Mutating a minibinder against universal stress protein UspA

The target is the universal stress protein UspA from Haloferacales.

Target sequence: MAYDRIVVATEGSPCANRGVERAIDLAAESGATVHAVYVVDQGIGRPGDWDIVVERQEAEGEDALDTVGDMGAEAGVEVEKHLRRGQPAEQIVGFTEGIDADLIVMGTCGRSGFDRFRHAGSTTERVLRRSSVPVLAVPPDEST

Starting binder sequence: SNYYYAPFPEDSKEQGEAFIRRLRERYAEGQIEITRLGDDILLRFKPVRRVKEIMEIWREVMAN

Folding the sequences together gives this model.
Amino acid sequence: MAYDRIVVATEGSPCANRGVERAIDLAAESGATVHAVYVVDQGIGRPGDWDIVVERQEAEGEDALDTVGDMGAEAGVEVEKHLRRGQPAEQIVGFTEGIDADLIVMGTCGRSGFDRFRHAGSTTERVLRRSSVPVLAVPPDEST
Amino acid sequence: SNYYYAPFPEDSKEQGEAFIRRLRERYAEGQIEITRLGDDILLRFKPVRRVKEIMEIWREVMAN
């Protein structure tokens, strides 16, 4: 059975690009649709400065999602782009459950393997703790 | 290396053990590193294409 829906979380960083590459590779093999998710982290307790930070992050998110779309098009993979707002891990897991996705893919910038949660990055750690769907974590090539 | 986190419900020790058994039937030592993380199972492996087989096994185990 092929995957039908793969969620890839992206932050627009070089680390996130490895996760995107892996998600597209899997989708190309399986015929799955890639759901690229960027979360604008609004933060809690700072409403006065949100508009400036949100606009900047929205622009970055749109650019990152467009890049994923371009990569998917080059590989013949359908990509749906999703800009979300809120707490990153909550949005990633909630979105995944809402569309009944098969897999979450995340790139990581930490030096951690999976035996060291404190180096996985707070968003990745929170996704792992909350997800009922498997998570493929993709570290940088030269770490782990 | 790729890290695949296979979640299992709380107190699902039998499903986790079945998953590990199925993986060891499919992969030789050294092809996949298996670590328990509470009730969940963490896998480390190199070729990303193994994800398809691993997901199929996980789904079969979870269906029981």
């Amino acid at each position: 059975m092929a995957y039908d829906r793969i969620v890839v979380a992206t932050e627009g960083s070089p680390c996130a690009n490895r996760g995107v590459e892996r998600a597209i590779d899997l989708a190309a093999e399986s015929g799955a649709t890639v759901h690229a998710v960027y979360v604008v982290d609004q933060g809690i307790g700072r409403p006065g400065d949100w508009d400036i930070v949100v606009e900047r992050q929205e622009a970055e998110g749109e650019d990152a999602l467009d890049t994923v779309g371009d990569m998917g098009a080059e590989a013949g993979v359908e990509v749906e782009k999703h800009l979300r707002r809120g707490q990153p891990a909550e949005q990633i897991v909630g979105f995944t459950e809402g569309i009944d996705a098969d897999l979450i893919v995340m790139g990581t910038c930490g030096r951690s393997g999976f035996d060291r949660f404190r180096h996985a990055g707070s968003t990745t750690e929170r996704v792992l703790r909350r997800s009922s769907v498997p998570v493929l974590a993709v570290p940088p090539d030269e770490s782990t | 290396s790729n890290y695949y986190y296979a979640p299992f419900p709380e107190d699902s020790k039998e499903q986790g053990e079945a998953f590990i058994r199925r993986l060891r039937e499919r992969y030789a030592e050294g092809q996949i590193e298996i670590t328990r993380l509470g009730d969940d199972i963490l896998l480390r492996f190199k070729p990303v294409r193994r994800v398809k087989e691993i997901m199929e096994i996980w789904r079969e185990v979870m269906a029981n």

Every structure and every effect on binding described here is predicted by computer, and none is measured.

The first mutant, Tyr5Phe, is predicted to bind more weakly than the starting binder, our initial working design. Tyr5, in the binder's first strand, pairs its backbone with target Val135 and lies against target Phe114, Leu128 and Val135. Phenylalanine keeps the backbone hydrogen bond but packs only with Leu128, and binder Arg59 also loses its packing with target Asp102. The ring seems to sit less well without its hydroxyl, so Tyr5 stays.

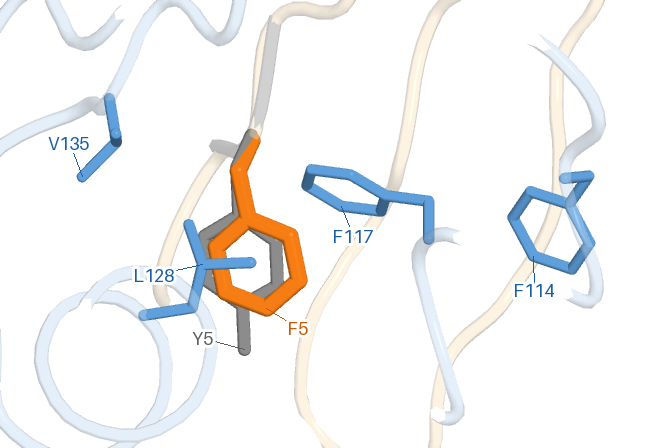
Tyr5Phe, with the old side chain in gray, the new one in orange, and target Phe114, Phe117, Leu128 and Val135 in blue. Throughout, dashed lines are the polar contacts of just the one model drawn; the text follows the consensus of the predictions, so the two can differ.

As I read the prediction, Ser1Asn+Tyr4Glu is a large loss for binding. Binder Ser1 only grazes target Pro139, whereas binder Tyr4 rests on target Pro134. The mutant cannot be placed reliably on the target. A charge on a nonpolar surface is a plausible cause, but the two mutations cannot be judged separately.

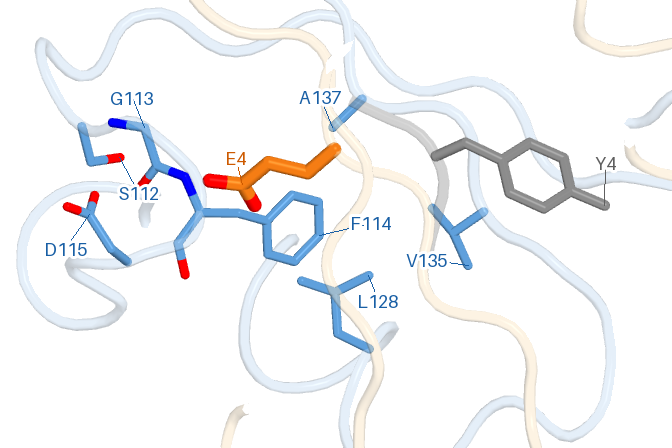
Tyr4Glu, with the mutant laid onto the earlier pose, shown with target Phe114, Leu128, Val135 and Ala137.

The Arg49Asn mutant probably binds the target better, according to the model. Both side chains, in the binder's second helix, merely brush target Glu29, so the local contacts do not explain the gain. Elsewhere, binder Tyr4 reaches target Leu136, and binder Met55 and Glu56 meet target Ala2, while binder Lys52 loses a backbone hydrogen bond to target Tyr3. The helix may be settling differently. This mutant becomes the working design.

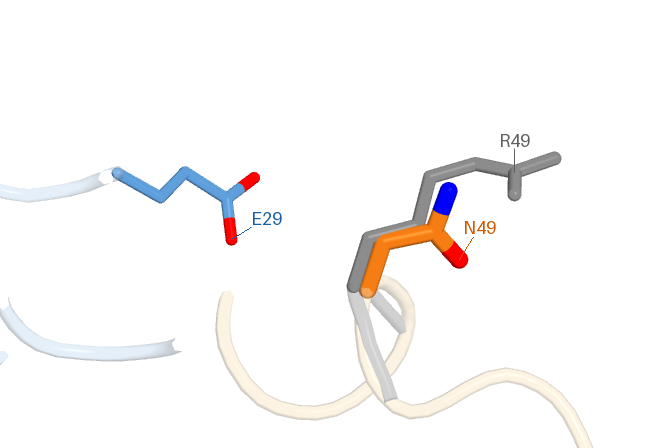
Arg49Asn beside target Glu29.

In the prediction, Asn2Ser looks like a far worse binder than the working design. Asn2, in the binder's first strand, hydrogen-bonds to target Arg22 and leans on target Leu136. Serine only skims target Leu136, Ala137 and Pro139, and binder Tyr5, Val48 and Met55 lose contacts too. Serine is perhaps too short to hold this end of the strand down.

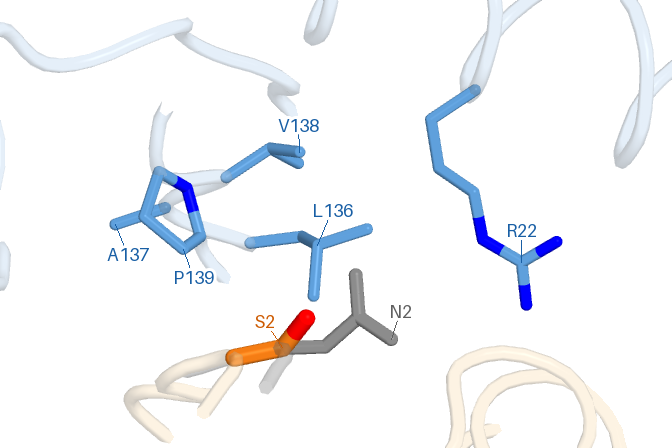
Asn2Ser among target Arg22, Leu136, Ala137 and Pro139.

As for Leu37Tyr+Asn49His, the binder ends up with weaker predicted binding. Neither leucine nor tyrosine at position 37, in the second strand, holds a steady contact here, and histidine at 49 stays at the fringe of target Glu29. Binder Tyr4 lets go of target Leu136, and binder Glu56 of target Ala2. These indirect losses may matter, but we cannot assign them to either mutation.

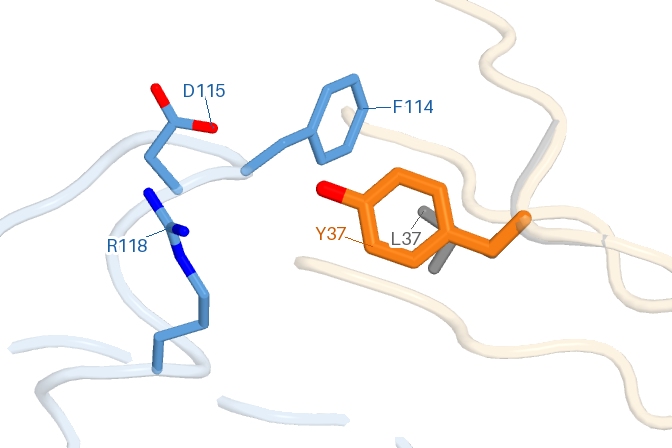
Leu37Tyr near target Phe114, Asp115 and Arg118.

Carrying Tyr4Leu, the binder is expected to be stronger than the working design. Leucine touches the same target residues as tyrosine, Pro134 and Leu136. A reasonable inference is that a compact aliphatic side chain fits this nonpolar patch better than a large ring with a polar tip. Leu4 joins Asn49 in the working design.

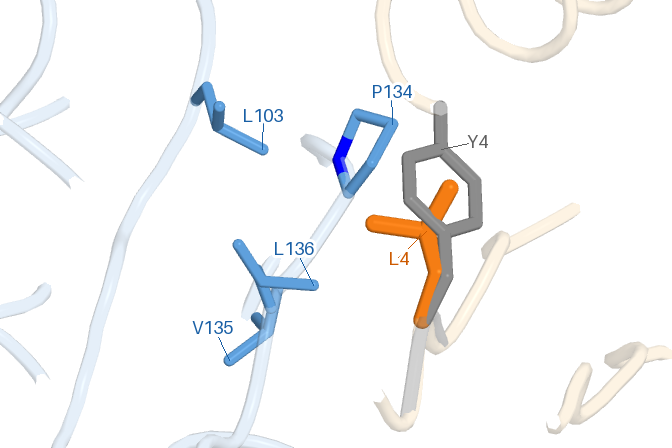
Tyr4Leu with target Leu103, Pro134, Val135 and Leu136.

The Leu4Gly mutant is predicted to show far weaker binding than the working design. The side chain that covers target Pro134 and Leu136 is gone, and no dependable bound arrangement emerges. Glycine also makes a strand more flexible, so both packing and backbone order may suffer.

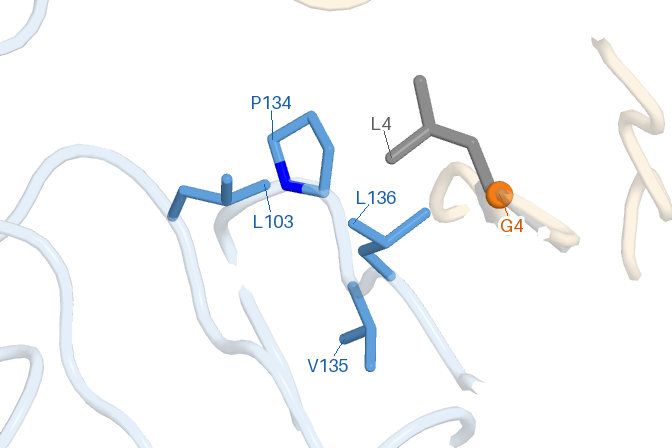
Leu4Gly with target Leu103, Pro134, Val135 and Leu136.

The way I see the modelling, Tyr3Met+Met55Val is a non-event for binding. Binder Tyr3 contacts target Gly113, Phe117 and Pro139 and hydrogen-bonds to the Gly113 backbone. Methionine trades these for packing against target Ala137, keeping the backbone pairing with that residue. In the second helix, valine at 55 retains target Ala2, Tyr3 and Pro134 but misses Leu103, while binder Trp58 gains target Val133. Gains and losses may cancel, and neither mutation is kept.

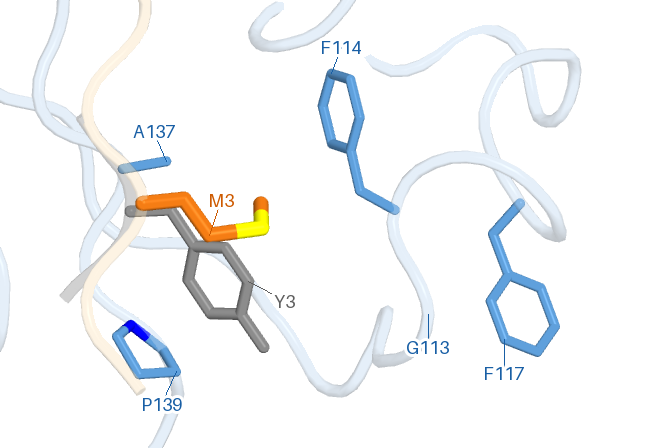
Tyr3Met among target Gly113, Phe117, Ala137 and Pro139.

The Asp40Asn+Glu56Lys mutant probably binds better, by the computed result. Asp40, in the binder's third strand, has no lasting contact, but asparagine hydrogen-bonds to the backbone of target Leu128. An amide can donate a hydrogen bond where a carboxylate cannot, which offers a possible reason. Meanwhile, lysine at 56 loosens the second helix's contact with target Ala2, and binder Leu42 leaves target Phe114. The credit cannot be divided, and both mutations enter the working design.

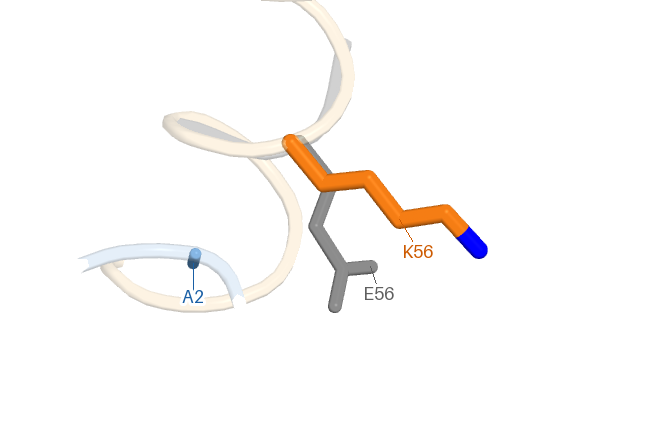
Glu56Lys beside target Ala2.

When modelled, Asn2Thr+Pro7Val+Val51Asp looks like a far worse binder than the working design. Before the change, binder Asn2 engages target Arg22 and Leu136, binder Pro7 nestles against target Ser132, Val133 and Pro134, and binder Val51 in the second helix meets target Leu26 and Leu136. Afterwards there is no trustworthy placement. Burying aspartate between leucines should be costly, although any of the mutations could contribute.

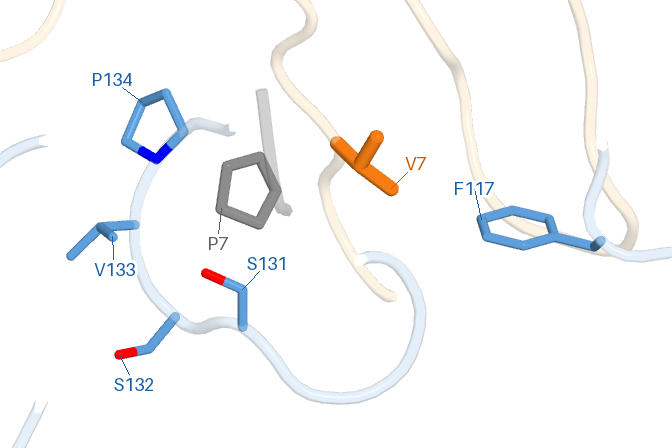
Pro7Val, with the mutant laid onto the earlier pose, near target Ser132, Val133 and Pro134.

As for Lys52Glu, the binder ends up binding worse in the prediction. Lys52, in the binder's second helix, hardly reaches target Ala2 and Tyr3. Glutamate settles against that tyrosine, and binder Lys56 against the alanine, yet the hydrogen bond from binder Asn40 to target Leu128 disappears. That loss, or repulsion from nearby target Glu29, may outweigh the added packing.

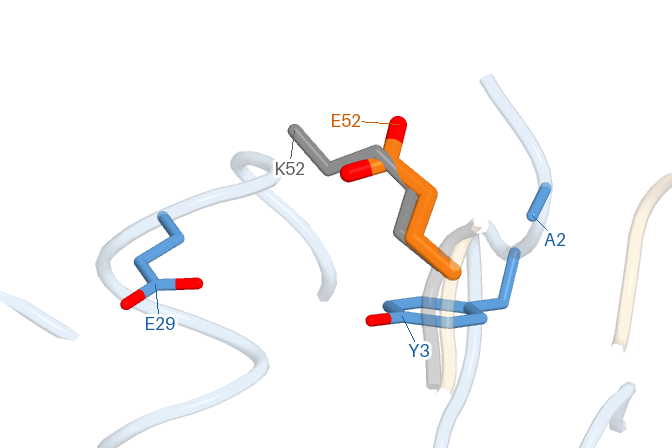
Lys52Glu near target Ala2, Tyr3 and Glu29.

Carrying Ala6Gly, the binder is computed to be far weaker than the working design. Binder Ala6 makes only glancing contact with target Pro134, yet the mutant finds no convincing pose. So little contact cannot explain so large an effect. More likely, glycine destabilizes the first strand, which must line up with the target's strand.

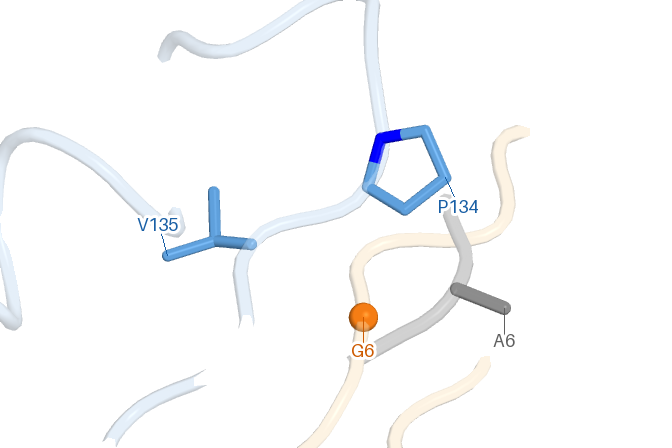
Ala6Gly beside target Pro134 and Val135.

The Asn2Trp+Pro7Asn+Trp58Met mutant is expected to show much weaker binding than the working design. Tryptophan at 2 lies against target Arg22 and Leu136 without the former hydrogen bond. Asparagine at 7 abandons target Ser132, Val133 and Pro134 for a hydrogen bond to the backbone of target Arg129. Methionine at 58, in the second helix, still meets target Pro134, but binder Val48, Val51 and Arg59 lose contacts. Strand and helix both seem disturbed, with no single mutation to blame.

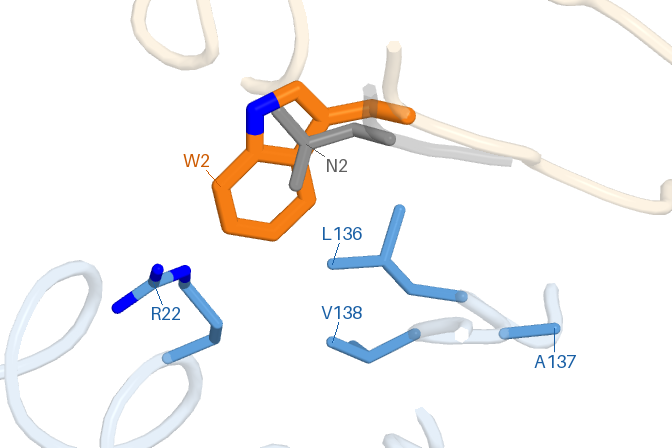
Asn2Trp among target Arg22, Leu136, Ala137 and Val138.

I read Pro7Ala+Met55Phe+Trp58Tyr as a large predicted loss for binding. The original residues all gather around target Pro134, and binder Met55 also reaches target Tyr3 and Leu103. The mutant has no reliable docked structure. Reshaping them together may spoil a close fit around that proline.

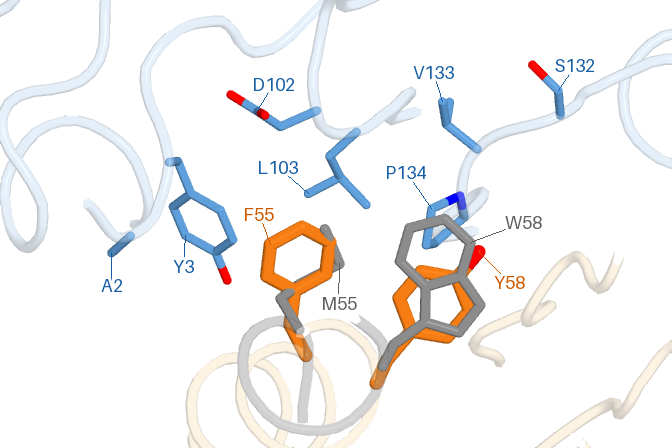
Met55Phe+Trp58Tyr with target Tyr3, Leu103, Val133 and Pro134.

The Glu10Leu+Asn49Arg mutant probably binds worse, the model indicates. Position 10, in a binder loop, has no steady target contact with either side chain, and position 49 still just brushes target Glu29. Binder Asn40 loses its hydrogen bond to target Leu128, so any effect appears to be indirect.

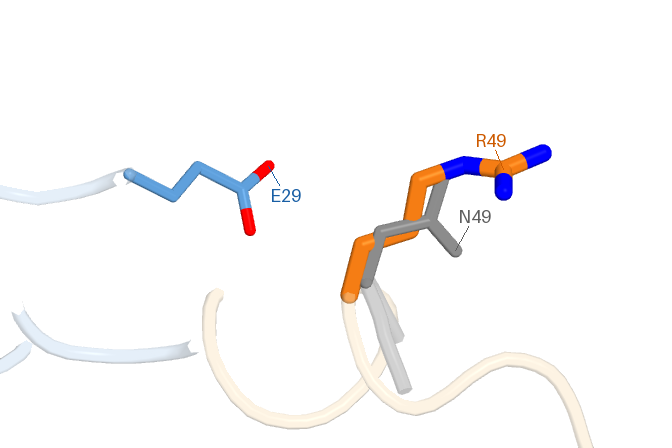
Asn49Arg, from Glu10Leu+Asn49Arg, beside target Glu29.

The modelled Pro7Met+Lys52Arg mutant looks like a worse binder than the working design. Methionine at 7 leaves the proline's site for target Leu128 and pairs its backbone with target Val135, while arginine at 52 gains a salt bridge to target Glu29. The binder shifts: its Tyr5 replaces its Tyr3 as backbone partner of target Ala137, and its Leu4 moves from target Pro134 to Val138. This suggests a slipped strand register, for which the new contacts do not compensate.

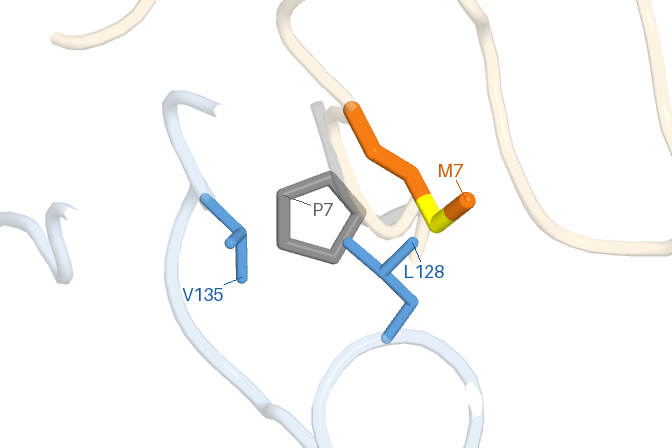
Pro7Met, with the old binder laid onto the new pose, near target Leu128 and Val135.

As for Asn49Arg alone, the binder is predicted to bind about as well as before. Either residue makes only marginal contact with target Glu29, and Asn49 stays. The earlier advantage of asparagine thus seems to depend on context, and the loss with Glu10Leu+Asn49Arg points to Glu10Leu or to the combination.

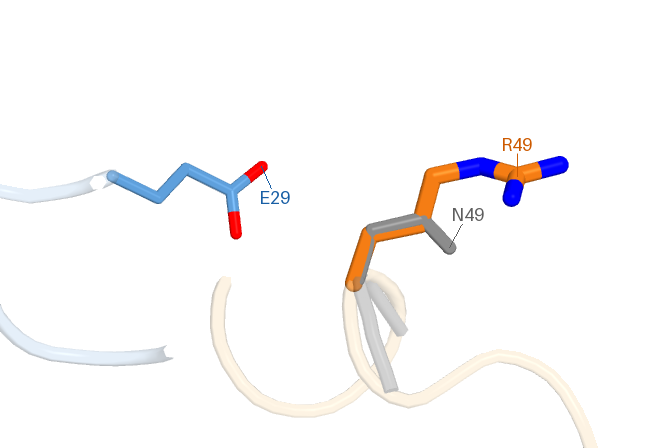
Asn49Arg beside target Glu29.

Carrying Tyr5Ala, the binder is probably no different from the working design in computed binding. Alanine preserves the backbone bond to target Val135 and the contact with target Leu128, and adds target Phe117. Binder Tyr3 now reaches target Arg116, and binder Glu33 and Thr35 in the second strand meet target Phe114. Removing the ring may let the surfaces close in enough to replace it. The working design is unchanged.

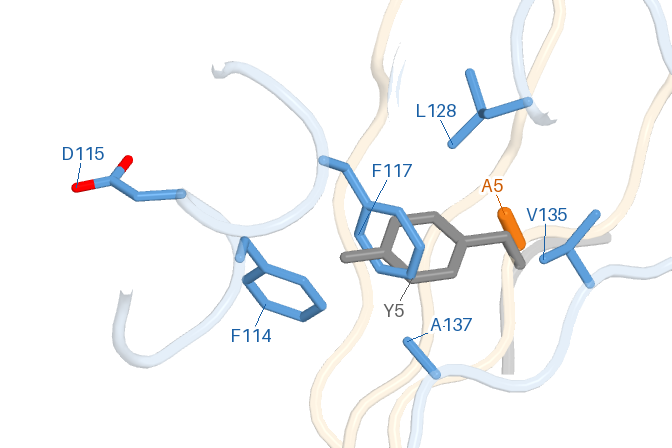
Tyr5Ala among target Phe114, Phe117, Leu128 and Val135.

The Asn2Leu+Tyr5Ala+Asn49Arg mutant is predicted to show stronger binding than the working design. Leucine at 2 exchanges the hydrogen bond to target Arg22 and the contact with target Leu136 for packing against target Arg22 and Val138. The contacts gained with Tyr5Ala alone reappear, and arginine at 49 has no steady partner. Since those two mutations are each neutral alone, leucine plausibly tips the balance, though it may need their company. All three are kept.

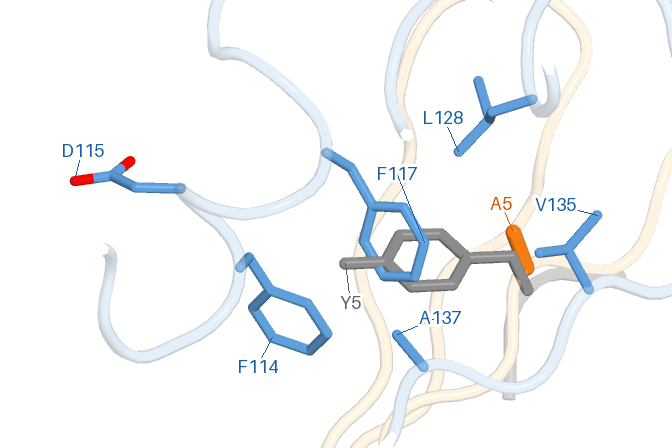
Tyr5Ala, from Asn2Leu+Tyr5Ala+Asn49Arg, among target Phe114, Phe117, Leu128 and Val135.

This last mutant is the best design overall, with a confidently modelled interface and far better predicted binding than the start. Its net change is Asn2Leu+Tyr4Leu+Tyr5Ala+Asp40Asn+Glu56Lys, since position 49 has returned to arginine.

Final binder sequence: SLYLAAPFPEDSKEQGEAFIRRLRERYAEGQIEITRLGDNILLRFKPVRRVKEIMKIWREVMAN

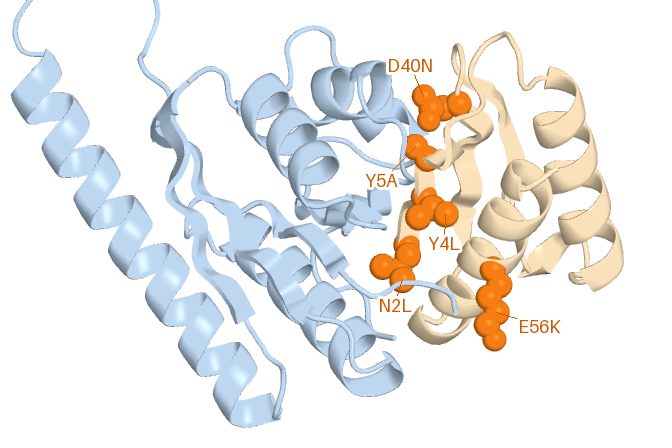
The whole final complex, with the target in pale blue, the binder in pale orange and the side chains that differ from the start as orange spheres.

For this target, the predictions favor a binder strand that pairs in register, with binder positions 3 and 5 bonded to the backbones of target Ala137 and Val135. Along it they favor leucine at 2 against target Arg22 and Val138, leucine at 4 over target Pro134 and Leu136, and proline at 7 beside target Ser132 to Pro134. Tyrosine at 3 and a residue as small as alanine at 5 accommodate target Phe114 and Phe117, which the binder's other strands also cover. Asparagine at 40 offers a hydrogen bond to the backbone of target Leu128. On the binder's helix, nonpolar Val48, Val51, Met55 and Trp58 cover the surface running from target Leu26 to Pro134.

The predictions disfavor glycine at binder positions 4 and 6, serine at 2, phenylalanine at 5 and glutamate at 52. Less certainly, because these come in combinations, they also argue against acidic residues at 4 or 51 and against replacing binder Pro7.